# Reading the interface of a minibinder against a clostridial nicotinate-nucleotide adenylyltransferase

The starting design, an 89-residue minibinder, sat with its β-sheet against helices of the target, a probable nicotinate-nucleotide adenylyltransferase from Clostridia. The sheet faced target D105, L108, S109, R112 and E135, while a loop spanning binder E65 to E71 ran along target loops bearing F39, P41, K81 and Y83.

Target sequence: MRLGIYGGTFSPPHSGHVNAARSFAEAMRLDKLLIIPTFIPPHKEFREEASCEERLEMCRLAFRDIPVAEVSDIEIKRGGKSYTYETLEELSKSGDDLYFLIGTDMLLSFDRWKNPERILDLCTLCYVRRESDRELNGEIAAKISEYREKYGREPQKIDHTVTEISSSEIRRLLTNDSDCASVLPSEVLGYIKKRGLYK

Starting binder: GKYKVIVIIDGVDKRYSLEMTKEELEELLKLYEKLKESSEEGYIVYLIVRDEDDNLIIDKVKGGEPDSDFEPDEDIKKIIEFLEKVKNQ

Computed backbone of the complex, before any changes:
């Protein structure tokens, strides 16, 4: 089975995340796509932040229209610092073909991650670009070439450019009661308002 | 002249694309040298510097896999403060 993996904080998940996930699933012909929100300890004191359970629910709402998408609490259940290679090792036990999606900032720094060779052995690394990445075209190309030479693996480009949307800008708009309907799925915005999140 | 400087700080989700004088770049490099090389820090600082002719002159990275639980230490805070100061000039 072709199993995709898309991790993030998702606070909140937004239209950029959904569009990236859809493009990823289509390009890699995924049979299943796991949306994996990160663990955040409950003792964090930021009242504006959503709990792990709230982020899980928002992801279920955000990704509901991608048929192969499923939200997984695997990292939240683990409950501590979670390295990507550990999550991939656990998921690899199924014998599925793993596909792991990252953005370009993470692509540029991937070789500083814990056990990057192990990650590349366990999955096909995929990346998606943003409009702002035009100023980094040379750096992206050089890093891809470096990974090919150093690890014998070339990250796979997802043929989709994600429009600039950031969760931090969305949280700022919500704090100011500004309109977010164009960048949030309607059910996510409804949930945010119902729960009083990001005030 | 001026240097084209990109700084990516994973762990706090910040990206800077700035022009700097030689003096500003030298100050950034002093702050950068204080950062730990360790992969346990839960942040990555990627520093890219090009000259006026677009030649790559610095391509450095420090830190380790970002952690959503990361809290910036004083060295990271100083770099962020410096970059915000240059940005707002």
């Amino acid at each position: 089975m072709r199993l995709g993996i898309y991790g993030g904080t998702f606070s909140p998940p937004h239209s950029g995340h959904v569009n990236a996930a859809r493009s990823f699933a289509e390009a890699m012909r995924l049979d299943k796509l796991l949306i994996i929100p990160t663990f955040i300890p409950p003792h964090k004191e930021f009242r504006e932040e959503a709990s792990c359970e709230e982020r899980l629910e928002m992801c279920r709402l955000a990704f509901r229209d991608i048929p192969v998408a499923e939200v997984s609490d695997i990292e939240i259940k683990r409950g501590g610092k979670s390295y990507t290679y550990e999550t991939l090792e656990e998921l690899s036990k199924s014998g599925d073909d793993l596909y792991f999606l990252i953005g370009t900032d993470m692509l540029l720094s991937f070789d500083r991650w814990k056990n990057p060779e192990r990650i590349l052995d366990l999955c096909t690394l995929c990346y998606v670009r943003r409009e702002s990445d035009r100023e980094l075209n040379g750096e992206i190309a050089a890093k891809i070439s470096e990974y090919r030479e150093k690890y014998g693996r070339e990250p796979q480009k997802i043929d989709h450019t994600v429009t600039e949307i950031s969760s931090s800008e969305i949280r700022r708009l919500l704090t100011n009661d500004s309109d977010c309907a164009s960048v949030l799925p309607s059910e996510v915005l409804g949930y945010i308002k119902k729960r009083g999140l990001y005030k | 002249g001026k240097y084209k400087v990109i700084v990516i700080i994973d762990g706090v989700d910040k990206r800077y694309s700035l022009e700097m004088t030689k003096e500003e770049l030298e100050e950034l490099l002093k702050l950068y040298e204080k950062l730990k090389e360790s992969s346990e820090e839960g942040y990555i600082v990627y520093l890219i510097v090009r000259d006026e002719d677009d030649n790559l002159i610095i391509d450095k990275v420090k830190g380790g896999e970002p952690d959503s639980d990361f809290e910036p230490d004083e060295d990271i805070k100083k770099i962020i403060e410096f970059l915000e100061k240059v940005k707002n000039q």

The complexes were all modeled, and the binding outcomes were predicted from them, not measured. Every mutation was in the binder, and each trial was compared with the template, the best design up to that point.

## Trial 1: I44R

Binder I44 rested against target S109 and R112. Arginine there was predicted to weaken binding. It kept both contacts and hydrogen-bonded to S109, but binder E65 lost its bond to the target K114 backbone. A positive charge beside R112 may have fitted less well than a neutral side chain.

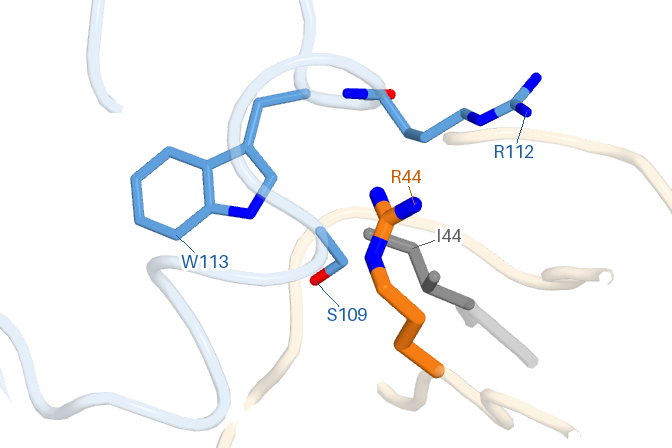
I44R near target S109, R112 and W113, with the old side chain gray, the new one orange and target residues blue. Throughout, dashed lines are the polar contacts of just the one model drawn; only those that persist from model to model count as bonds in the text.

## Trial 2: R15K + E65W

Binder R15 formed salt bridges with target D105 and D133. E65 lay against target Y83 and W113, hydrogen-bonding to T84 and the backbones of T84 and K114. The pair brought a large predicted loss, with no reliable placement of the binder. Tryptophan cannot accept hydrogen bonds as a carboxylate does, though the lysine may also have mattered.

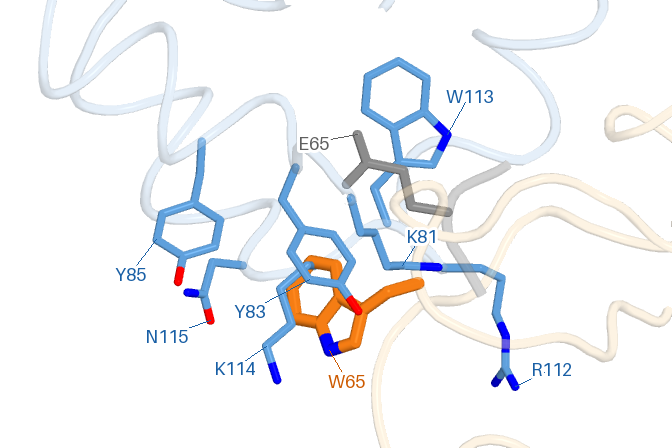
E65W overlaid on the template's pose, near target Y83, W113 and K114.

## Trial 3: I44E + E65F

This trial replaced I44, beside target S109 and R112, and E65, with its bonds to target T84 and K114. By the model, the variant was far less likely to bind, and its position was uncertain. Phenylalanine may have left the backbone groups around position 65 unpartnered, but its effect could not be separated from that of I44E.

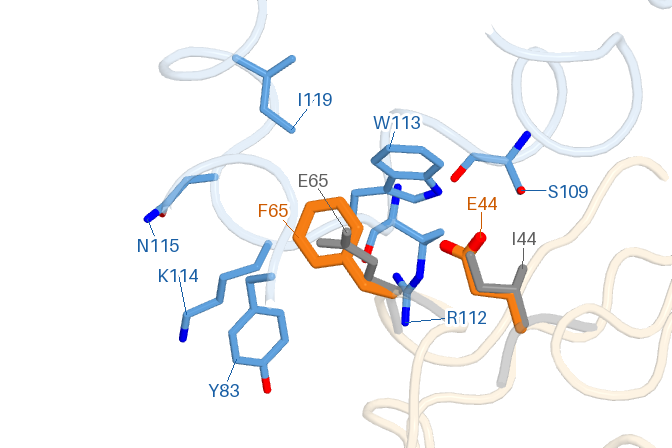
I44E + E65F overlaid on the template's pose, near target Y83, S109, R112, W113 and K114.

## Trial 4: Y46R

Binder Y46 leaned on target L108. The arginine variant was a better predicted binder and became the template. R46 still touched L108 and added a hydrogen bond to its backbone, despite the like charge of target K143 nearby. A long, flexible side chain apparently suited this spot better than a ring.

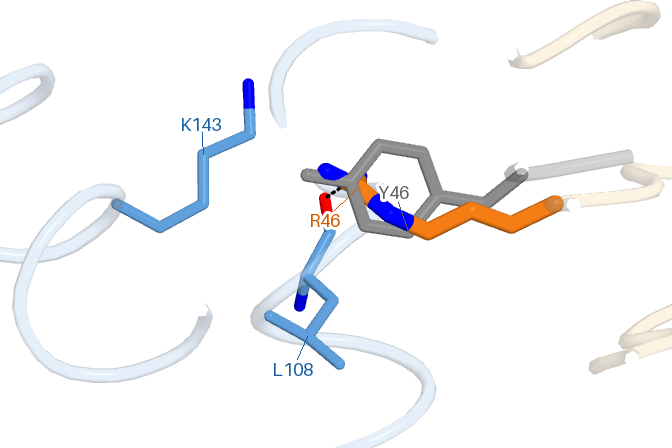
Y46R beside target L108 and K143.

## Trial 5: V61H + E65S

Binder V61 touched target R112, and E65 bonded to target T84 and K114. Changing both was predicted to weaken binding greatly. The binder shifted, with H61 still against R112 and S65 making a backbone-to-backbone hydrogen bond with that same arginine. Serine was probably too short to reach the glutamate's partners, although H61 may have contributed.

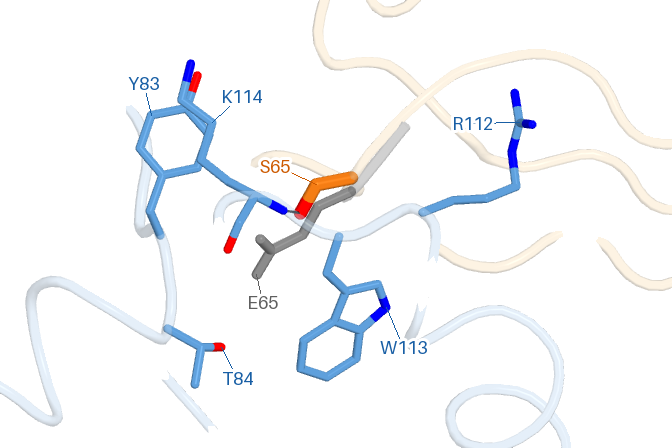
E65S among target Y83, T84, R112, W113 and K114.

## Trial 6: R15Y

In the template, R15 paired with target D105 and D133 and hydrogen-bonded to S132, close to the positive R130. Tyrosine gave a predicted loss. It bonded to target E135 and touched L136, which seemingly did not make up for the salt bridges.

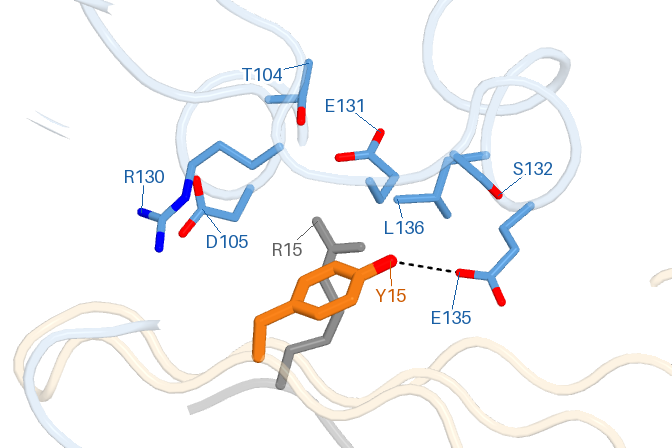
R15Y near target D105, R130, S132, E135 and L136.

## Trial 7: R46K + S68A

Binder R46 touched target L108 and bonded to its backbone, while S68 bonded to the target G80 backbone. The variant was more likely to bind, by the model, and both mutations entered the template. K46 stayed on L108, and A68 settled against target F39. Both hydrogen bonds were evidently dispensable. Nonpolar contact at 68 or less repulsion from target K143 might explain the gain, but neither mutation was tested alone.

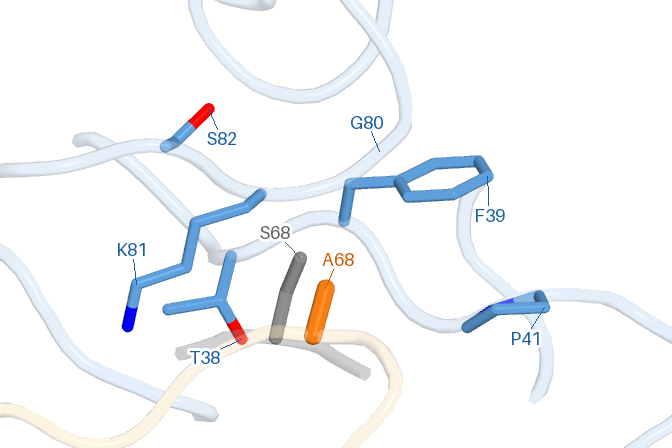
S68A near target F39, P41, G80 and K81.

## Trial 8: S17Y + E65D

Binder S17 hydrogen-bonded to target E135, and E65 still reached target T84 and K114. This variant was a much poorer predicted binder, and no dependable complex emerged. Aspartate preserves the charge but is one carbon shorter, so reach may matter at 65. The bulky Y17 was another possible cause.

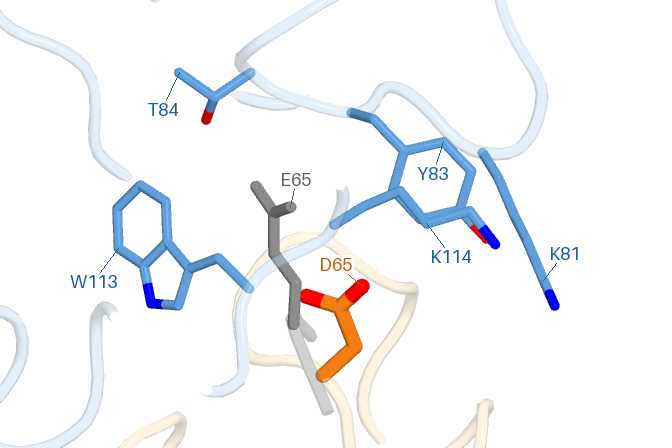
E65D overlaid on the template's pose, near target Y83, T84, W113 and K114.

## Trial 9: R50K + D69Y

Binder R50 had a salt bridge to target E139, while D69 only grazed target P41 and K44. Together the mutations gave a predicted gain and were carried forward. K50 kept the bridge and added a bond to the target E135 backbone. Y69 nestled among target F39, P41, G80 and K81, its backbone bonding to K44. Nearby, binder D67 gained a bond to the target S82 backbone, and A68 met target I40. The ring plausibly filled an underused surface, though K50 may share the credit.

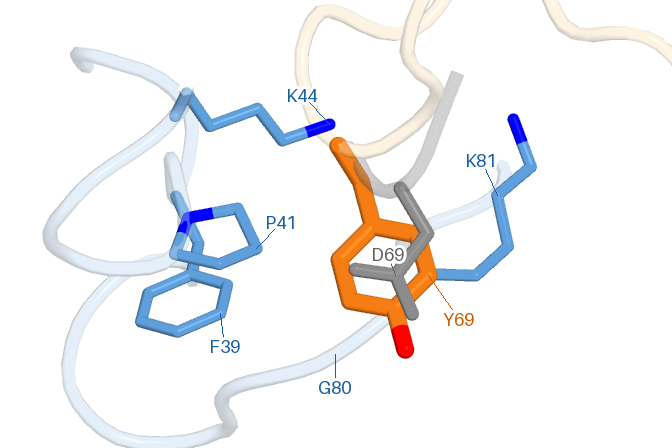
D69Y among target F39, P41, K44, G80 and K81.

## Trial 10: E65Q + E71M

Binder E65 bonded to target T84 and K114, and E71 lay against target K44. A large predicted loss followed. Q65 contacted target Y83 and the R112 backbone but lacked the T84 and K114 bonds, and M71 found no stable partner. Binder D67 also lost its salt bridge to target K81. Glutamine is about the size of glutamate, hinting that charge mattered too, unless M71 was responsible.

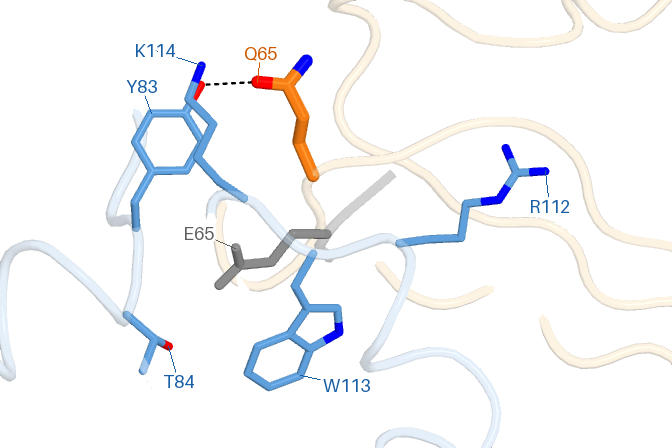
E65Q near target Y83, T84, R112, W113 and K114.

## Trial 11: V12D + G63D

Binder V12 scarcely reached target S168, and the G63 backbone bonded to target R112. The two aspartates made binding far less likely in the model. Both formed salt bridges, D12 with target R171 and D63 with R112. However, the backbone bonds from binder 63 and E37 to R112 disappeared, as did the bond from E65 to the target T84 side chain. Replacing glycine may have distorted the loop.

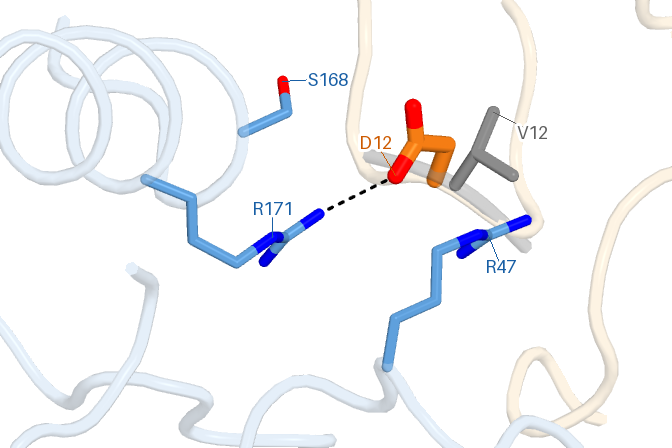
V12D near target R47, S168 and R171.

## Trial 12: R15I + Y69E

Binder R15 bridged target D105 and D133, while Y69 covered the patch around target F39 and P41. The substitutions were predicted to weaken binding sharply. I15 lay against target D105 and L136, E69 contacted target T9, and binder K46 came off L108. Giving up both the salt bridges and the aromatic packing probably outweighed the new contacts.

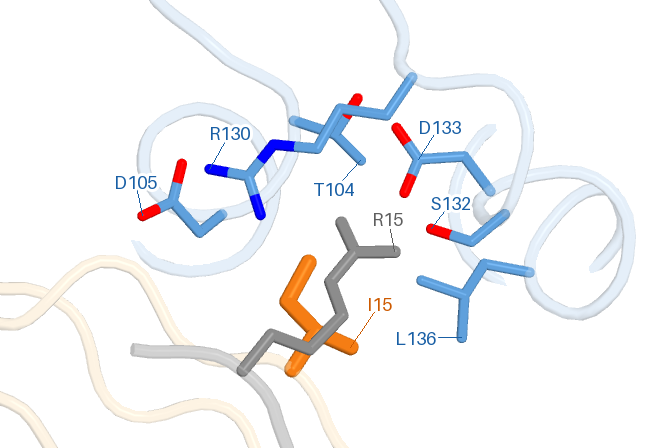
R15I near target D105, R130, D133 and L136.

## Trial 13: A68S + Y69D

Binder A68 touched target I40, next to Y69 on the F39 and P41 patch. Restoring both starting residues produced a poorer predicted binder. S68 touched target F39 and bonded to the G80 backbone, while D69 retained only K81. Because K50 was still present, this suggested that the loop pair had value of its own.

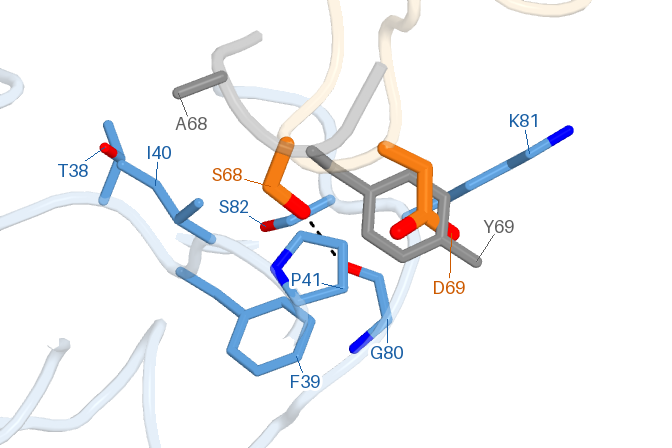
A68S + Y69D near target F39, I40, P41, G80 and K81.

## Trial 14: I8Y + E40M

Binder I8 sat against target D105. Binder E40 had by then acquired a hydrogen bond to target Y83 and a salt bridge to K114. The predicted loss was large, and the model could not place the variant with confidence. Crowding by tyrosine or removal of the charge pair could each have been responsible.

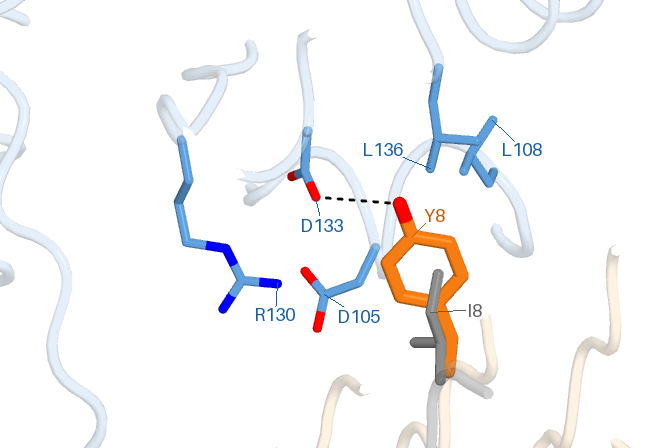
I8Y overlaid on the template's pose, near target D105, L108 and L136.

## Trial 15: A68E + F70V

Binder A68 and F70 rested on target I40 and K81, respectively. By the model, the variant was less likely to bind. E68 merely brushed K81, V70 had no lasting contact, and Y69 slipped off target F39. The loop seemed to seat less closely with these side chains.

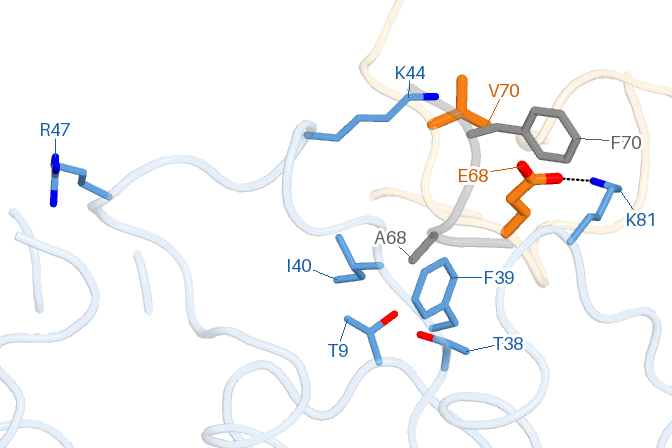
A68E + F70V near target F39, I40, K44 and K81.

## Trial 16: K62Y

Binder K62 made only glancing contact with target R112. Tyrosine was predicted to weaken binding severely. It held no consistent target contact, and backbone hydrogen bonds between binder E37 and target R112 and between binder D67 and target S82 were lost. These changes did not clearly explain so large an effect.

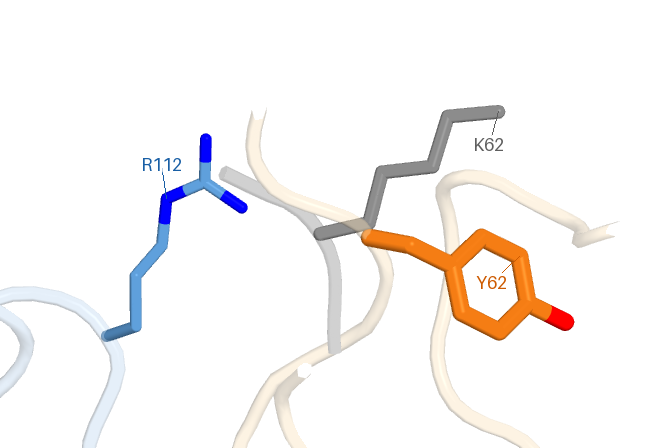
K62Y beside target R112.

## Trial 17: F70M

Binder F70 lay against target K81. Methionine led to a predicted loss. It hardly reached target K44, while binder P66 left target W113 and D67 lost its S82 bond. As with valine, removing the ring may have loosened the surrounding loop.

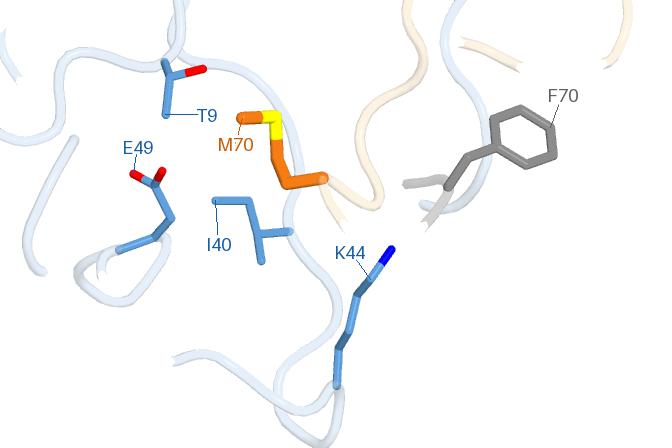
F70M near target T9, I40 and K44, with the earlier binder overlaid on the new pose.

## The resulting design and what the target favors

The best design came from trial 9 and differed from the start by Y46K + R50K + S68A + D69Y. It was a far better predicted binder than the starting design, with a confidently modeled interface.

Final binder: GKYKVIVIIDGVDKRYSLEMTKEELEELLKLYEKLKESSEEGYIVKLIVKDEDDNLIIDKVKGGEPDAYFEPDEDIKKIIEFLEKVKNQ

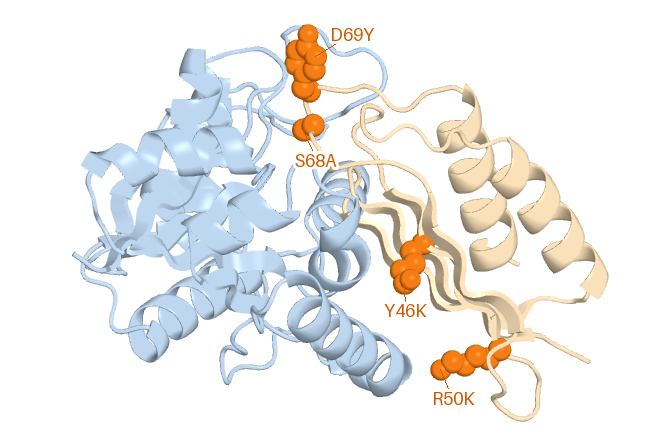
The final complex, with the target pale blue, the binder pale orange and side chains changed from the start as orange spheres.

The predictions favored keeping glutamate at binder 65, reaching target T84 and K114. Every replacement came with a large predicted loss, though always alongside a second mutation. In the same loop, they favored a small alanine at 68 by target I40, tyrosine at 69 on F39 and P41, and phenylalanine at 70 against K81.

On the sheet, the model preferred arginine at 15 for target D105 and D133, isoleucine at 44 beside R112, and a long basic side chain at 46 on L108. Lysine at 50 preserved the pairing with target E139.

The predictions argued against acids at 68 or 69, arginine at 44 and tyrosine at 62, and, less certainly, against replacing I8, E40 or G63. New salt bridges and hydrogen bonds repeatedly failed to improve predicted binding when established ones were lost with them.